Scientist: The target is a phage tail protein, possibly a single domain of it, with this sequence: MDISGIDPHTSTLHLKLPGSSEKIGLALELQSLTSDACQKVVEENQAAYAEAREKHGEIPKETYEEGGLKLYAATIVGWTWEKDASWGGEQLKFTKANVMKVLSKDFILRQVTEAANEQKRFFAKYAKGS

The starting minibinder is: MSEEYKEFSLEELSSLGRELFRKVPFLPEDDYVDYVAQKLDVKLTPEVKKKLKEVYREAKAEQ

Predicted starting complex, target first:
Amino acid sequence: MDISGIDPHTSTLHLKLPGSSEKIGLALELQSLTSDACQKVVEENQAAYAEAREKHGEIPKETYEEGGLKLYAATIVGWTWEKDASWGGEQLKFTKANVMKVLSKDFILRQVTEAANEQKRFFAKYAKGS
Amino acid sequence: MSEEYKEFSLEELSSLGRELFRKVPFLPEDDYVDYVAQKLDVKLTPEVKKKLKEVYREAKAEQ
């Protein structure tokens, strides 16, 4: 195995009903939190938090939560809707605004946060008994 | 600001604090403590602060 070629790859997350293994028909394509895009958001969030604290002496919880949502939105690089799956009767276009909307559902955010922090999923192609 | 503070057992603080650690990651320890106290509407007494710092350190070590 050439160690210089070991890099994180994307990973597919099939969203499920809360507390179930039943897929709901939306699959997300995830990138690692170590990606340049995600790390740029980490840096932007840290700057925003520092600015808010300097101006107001404290950082409102909404500011922290928006930062968290922006970070996990950056982990999502694509999605696929099954034929019968929809959001209010539509299969949403892949846009930042729609990703933020979907992530605002708590059970979806929970699955994304768990998957994105599961580092081994971004290296799975190297693990098959090679 | 909160109208009233809520009270949580130490076990509840640990469970909720771990969930919040994942939802808003990469915070410095003091920012994490402030965020969790705001989110849960809990008074940041020395005991609560100490517990939340323990939760943070445990969660960070498991990453």

Colleague: Every structure here, and every verdict on whether binding rises, falls or holds, is computed rather than measured.

Scientist: Round one changes the binder's arginine 22 to leucine and valine 24 to histidine. What happens?

Colleague: Predicted affinity increases, and this becomes the template. Leu22, in the first helix, keeps arginine's backbone hydrogen bond to target Tyr72, adds one to Asn117 and packs against it. In the following loop, valine lay against target Tyr64 and Glu65; His24 stays on Tyr64 and hydrogen-bonds to its backbone. Either substitution could be responsible.

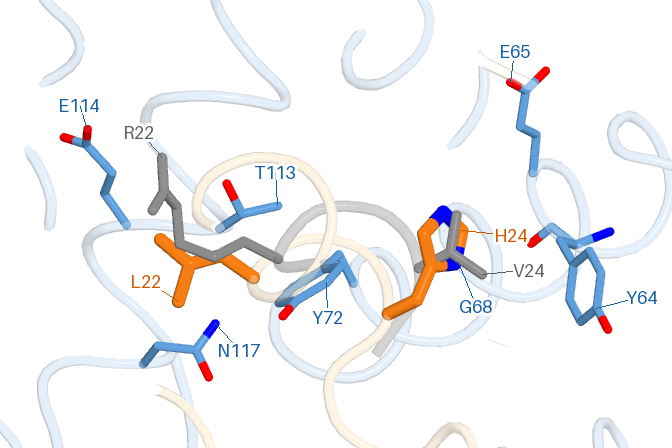
Arginine 22 to leucine and valine 24 to histidine near target Tyr64, Tyr72 and Asn117, with old side chains gray, new ones orange and target residues blue. Dashes in these pictures mark polar contacts in a single prediction; only those that persist from model to model count as bonds in the text.

Scientist: What about leucine 22 to alanine with tyrosine 35 to lysine?

Colleague: A large predicted loss, with no reliable placement of the binder. In the template, second-helix Tyr35 rests on target Lys61, Tyr64 and Glu65, hydrogen-bonding to the last. Losing that ring, or leucine's packing, may be the cause.

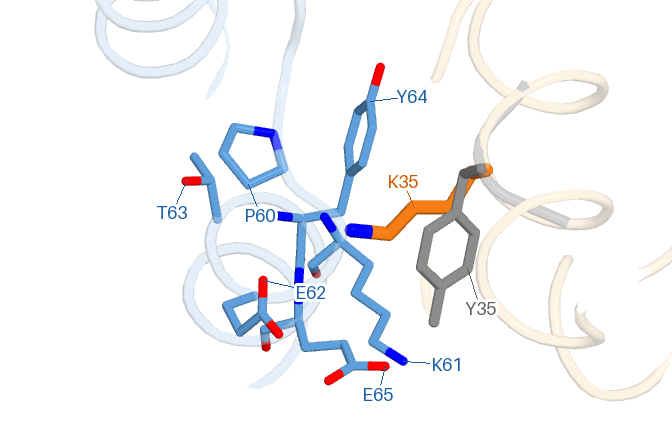
Tyrosine 35 to lysine, overlaid on the template's pose, near target Lys61, Tyr64 and Glu65.

Scientist: And aspartate 31 to glycine with glutamine 38 to glutamate?

Colleague: Predicted affinity falls sharply, and the pose is uncertain. Both sit in the second helix, where Asp31 forms a salt bridge with target Arg53 and Gln38 hydrogen-bonds to the backbone of target Ile59 and Lys61. Glycine may loosen the helix, while glutamate's side chain cannot donate hydrogen bonds as glutamine's does.

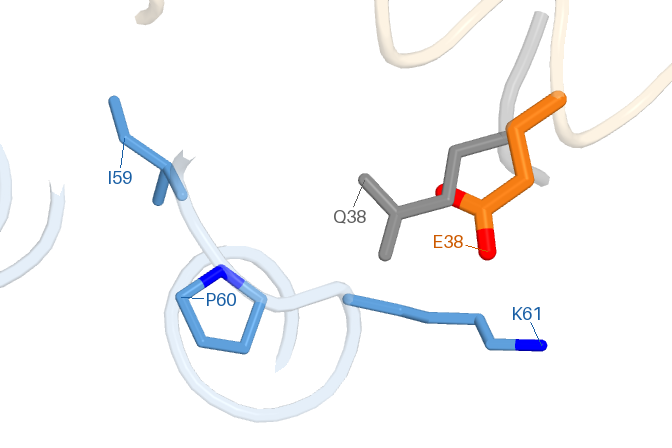
Glutamine 38 to glutamate beside target Ile59, Pro60 and Lys61.

Scientist: Round four takes proline 25 to serine and leucine 27 to phenylalanine.

Colleague: The predicted loss is large, leaving no trustworthy binding arrangement. The template's loop sets Pro25 against target Leu71 and Tyr72, and Leu27 against Tyr49 and Tyr64. Perhaps that fit needs proline's rigidity or leucine's shape.

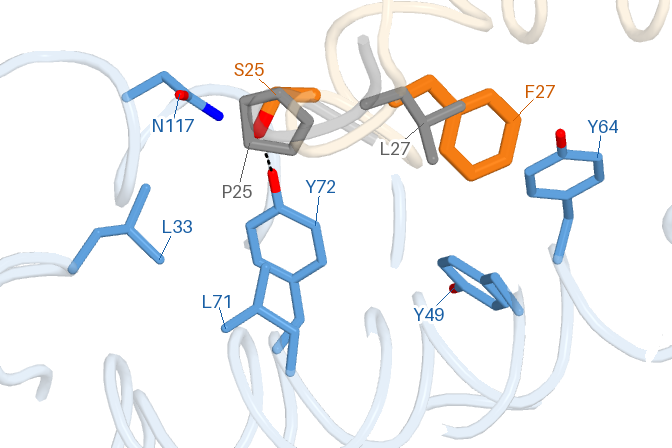
Proline 25 to serine and leucine 27 to phenylalanine near target Tyr49, Tyr64, Leu71 and Tyr72.

Scientist: How do histidine 24 to glycine and aspartate 31 to histidine fare?

Colleague: Predicted affinity decreases greatly, and no dependable pose emerges. Glycine removes the ring that lay on target Tyr64, and His31 lacks the negative charge that paired with target Arg53. Their effects can't be separated.

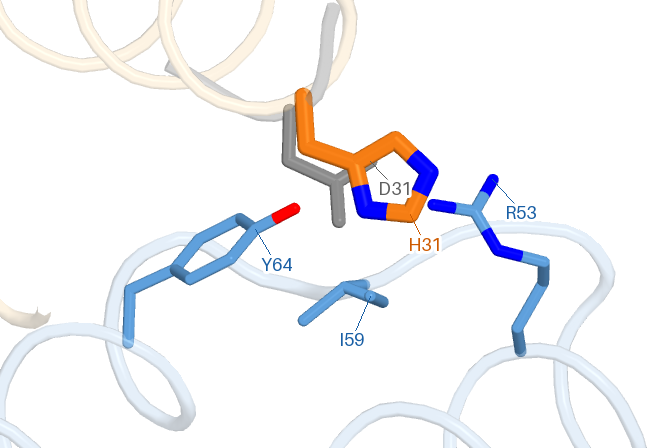
Aspartate 31 to histidine, superimposed on the template's pose, near target Arg53, Ile59 and Tyr64.

Scientist: Suppose aspartate 31 goes to glutamate and tyrosine 35 to leucine.

Colleague: That gives a predicted loss. Glu31 preserves the salt bridge to target Arg53 but leaves Tyr64. Leu35 touches target Tyr64 without tyrosine's contacts to Lys61 and Glu65, and binder His24 loses its hydrogen bond. Keeping the charge pair apparently isn't enough.

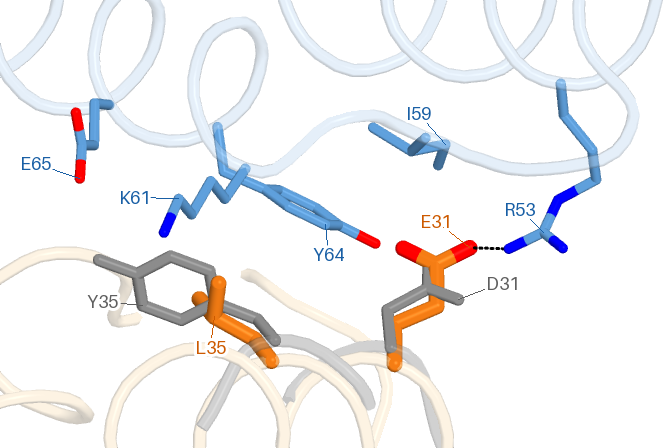
Aspartate 31 to glutamate and tyrosine 35 to leucine near target Arg53, Lys61, Tyr64 and Glu65.

Scientist: Next is proline 25 to leucine with aspartate 31 to tryptophan.

Colleague: Predicted affinity drops steeply, and the model cannot settle where the binder sits. Leucine may unsettle the loop over target Leu71, or tryptophan may fit poorly beside target Arg53. Without a pose, both remain guesses.

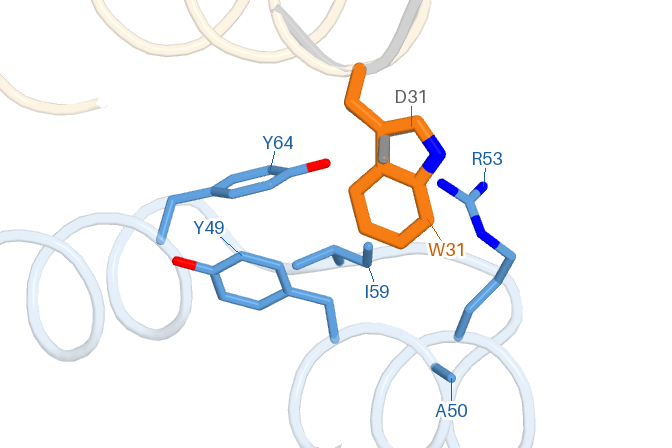
Aspartate 31 to tryptophan, laid onto the template's pose, near target Tyr49, Arg53 and Tyr64.

Scientist: Round eight pairs lysine 23 to phenylalanine with phenylalanine 26 to tyrosine.

Colleague: A predicted gain, and both enter the template. Lys23, in the first helix, had a salt bridge to target Asp106 but sat near the like-charged Arg110. Phe23 sheds both interactions and stays on Leu109, plausibly a better neighbour for a nonpolar ring. In the loop, Tyr26 keeps target Val42 and trades Leu33 and Leu71 for a hydrogen bond to Gln39. Neither substitution can be credited alone.

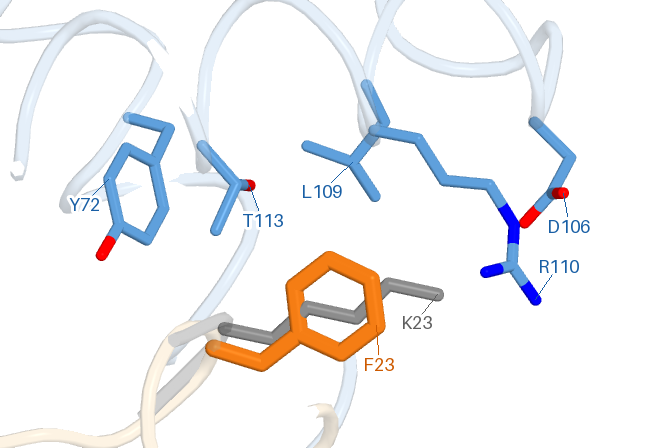
Lysine 23 to phenylalanine near target Asp106, Leu109 and Arg110.

Scientist: Then phenylalanine 23 to leucine and histidine 24 to glutamate?

Colleague: Predicted affinity decreases sharply. Leu23 still touches target Leu109 and adds Thr113. Glu24 abandons target Tyr64 for hydrogen bonds to Tyr49 and the Gly68 backbone, while binder Leu22 and Gln38 lose hydrogen bonds. The new contacts seem a poor exchange.

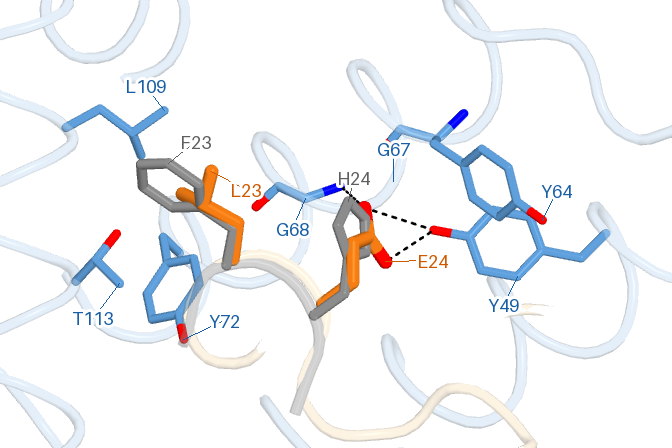
Phenylalanine 23 to leucine and histidine 24 to glutamate near target Tyr49, Tyr64, Gly68 and Leu109.

Scientist: What comes of serine 15 to alanine and leucine 20 to alanine?

Colleague: Predicted affinity is essentially unchanged, so the template stands. Neither first-helix position holds a lasting target contact, before or after. Binder Lys39 loses its salt bridge to target Glu65, at little apparent cost.

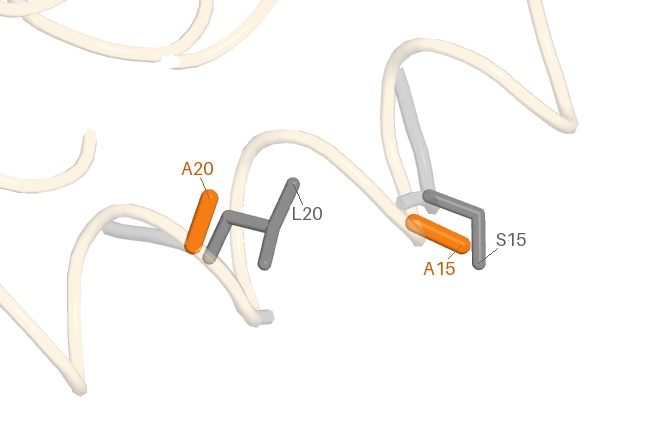
Serine 15 to alanine and leucine 20 to alanine, with no target residue close enough to draw.

Scientist: Round eleven has glutamate 4 to asparagine and aspartate 31 to tyrosine.

Colleague: Predicted affinity increases, and both are carried forward. Position 4 has no steady target contact either way. Tyr31 gives up the salt bridge but packs against target Gln46, Tyr49, Arg53 and Ile59, and hydrogen-bonds to Gln46. Binder Asp30 now pairs with Arg53, Pro28 meets target Gln46 and Asp34 hydrogen-bonds to target Tyr64, although Tyr26 loses its hydrogen bond. A ring with a polar tip seems to suit this partly polar patch.

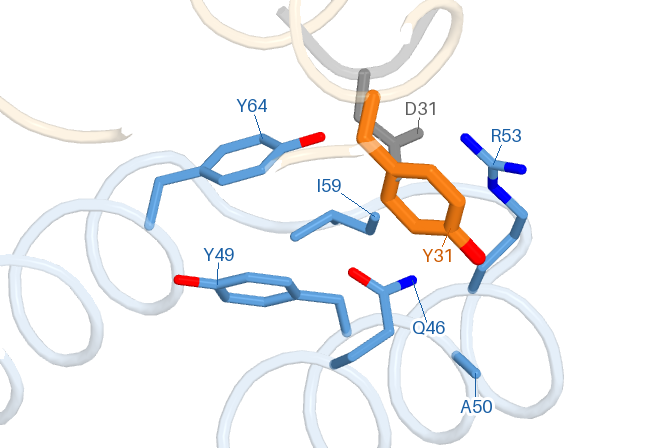
Aspartate 31 to tyrosine among target Gln46, Tyr49, Arg53 and Ile59.

Scientist: And serine 15 to alanine with alanine 59 to serine?

Colleague: No appreciable predicted change, and neither is kept. Binder position 59 is in the third helix and, like 15, doesn't consistently reach the target with either side chain.

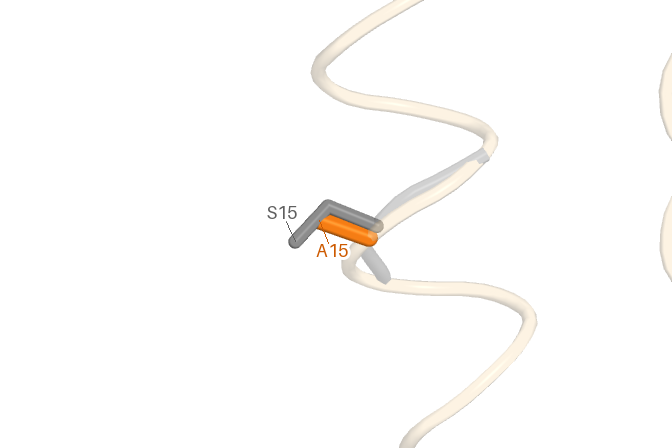
Serine 15 to alanine, with no target residue near enough to show.

Scientist: What about methionine 1 to serine and tyrosine 31 to aspartate?

Colleague: Predicted affinity decreases. Position 1 makes no stable contact in either form. Asp31 regains target Arg53, but the ring's packing disappears, along with the contacts that binder Pro28, Asp30 and Asp34 gained. Asn4 is still present, which points to tyrosine as the source of round eleven's predicted gain.

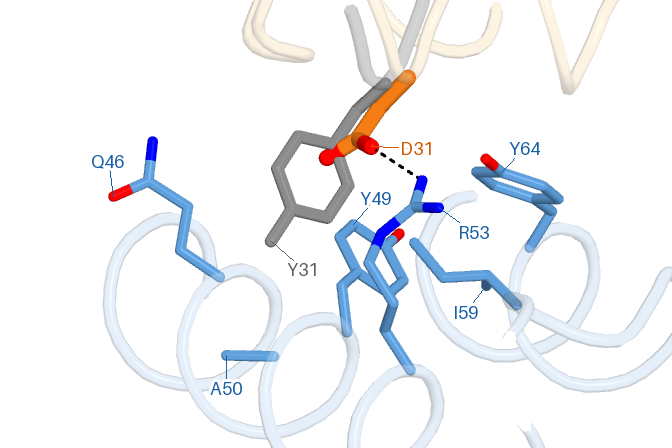
Tyrosine 31 to aspartate near target Gln46, Tyr49, Arg53 and Ile59.

Scientist: Round fourteen changes aspartate 34 to methionine and lysine 39 to histidine.

Colleague: The result is a large predicted loss. In the second helix, Met34 leans on target Arg53 instead of hydrogen-bonding to Tyr64. His39 forfeits the salt bridge to target Glu65 and only grazes Lys61. That bridge also vanished in round ten with little effect, so it probably isn't the whole explanation.

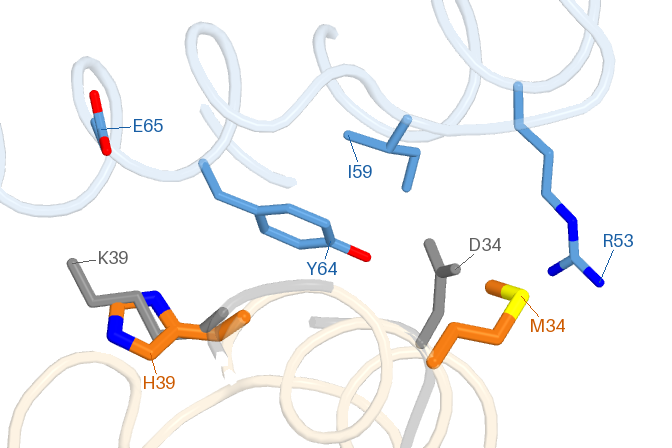
Aspartate 34 to methionine and lysine 39 to histidine near target Arg53, Tyr64 and Glu65.

Scientist: How about tyrosine 31 to aspartate with lysine 50 to glutamate?

Colleague: Predicted affinity goes down. Third-helix position 50 has no persistent target contact with either charge, and Asp31 again trades broad packing for the salt bridge to target Arg53. The same result with a different companion substitution strengthens the case for tyrosine.

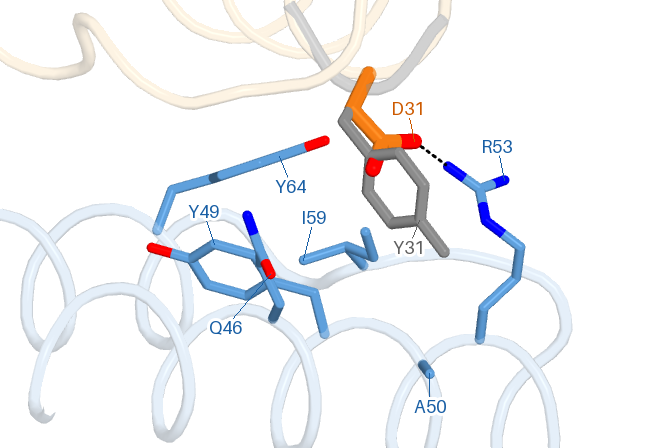
Tyrosine 31 to aspartate beside target Gln46, Tyr49, Arg53 and Ile59.

Scientist: And glutamate 19 to glutamine with histidine 24 to aspartate?

Colleague: Predicted affinity decreases greatly. Gln19, in the first helix, loses glutamate's salt bridge to target Arg110. Asp24 leaves target Tyr64 for Tyr49, as Glu24 did, and binder Pro25 comes off target Leu71. An acid at 24 may displace the loop, though it never appears without a second substitution.

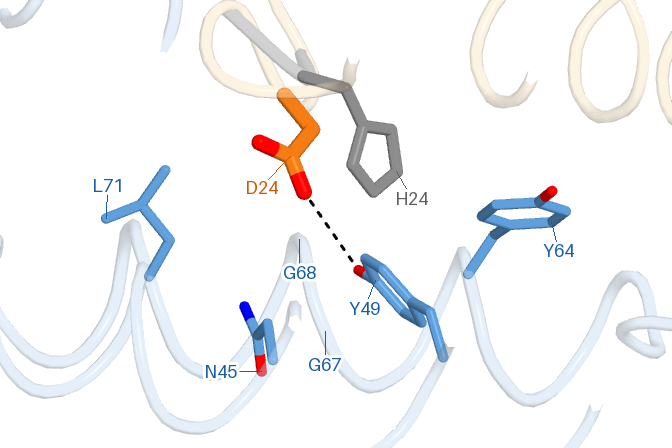
Histidine 24 to aspartate near target Tyr49, Tyr64 and Leu71.

Scientist: Which design comes out best overall?

Colleague: The template from round eleven, with a confidently modelled interface and a large predicted gain over the start. It carries Asn4, Leu22, Phe23, His24, Tyr26 and Tyr31: MSENYKEFSLEELSSLGRELFLFHPYLPEDYYVDYVAQKLDVKLTPEVKKKLKEVYREAKAEQ

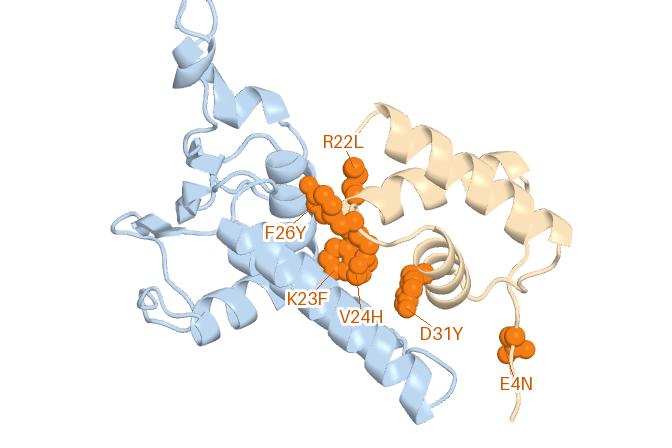
The whole final complex, with the target pale blue, the binder pale orange and side chains that differ from the start as orange spheres.

Scientist: So what does this target want from a binder?

Colleague: The predictions favor nonpolar and ring-shaped side chains across binder positions 22 to 27: Leu22 at target Asn117, Phe23 at Tyr72 and Leu109, Pro25 at Leu71, Tyr26 at Val42 and Leu27 at Tyr49. Target Tyr64 is the hub, meeting binder His24, Leu27, Tyr31, Asp34, Tyr35 and Gln38, so packing combined with hydrogen bonding seems to suit it. The best-supported single choice is tyrosine over aspartate at 31. Around this core, binder Glu19, Asp30, Lys39 and Asp41 pair with target Arg110, Arg53, Glu65 and Lys61, respectively.

The predictions argue against acids or glycine at 24, replacing Pro25 or Tyr35, and changing Asp34 and Lys39 together, though all that evidence comes from paired substitutions. Changes at binder positions 15, 20 and 59, which lack steady target contacts, leave predicted affinity about where it was.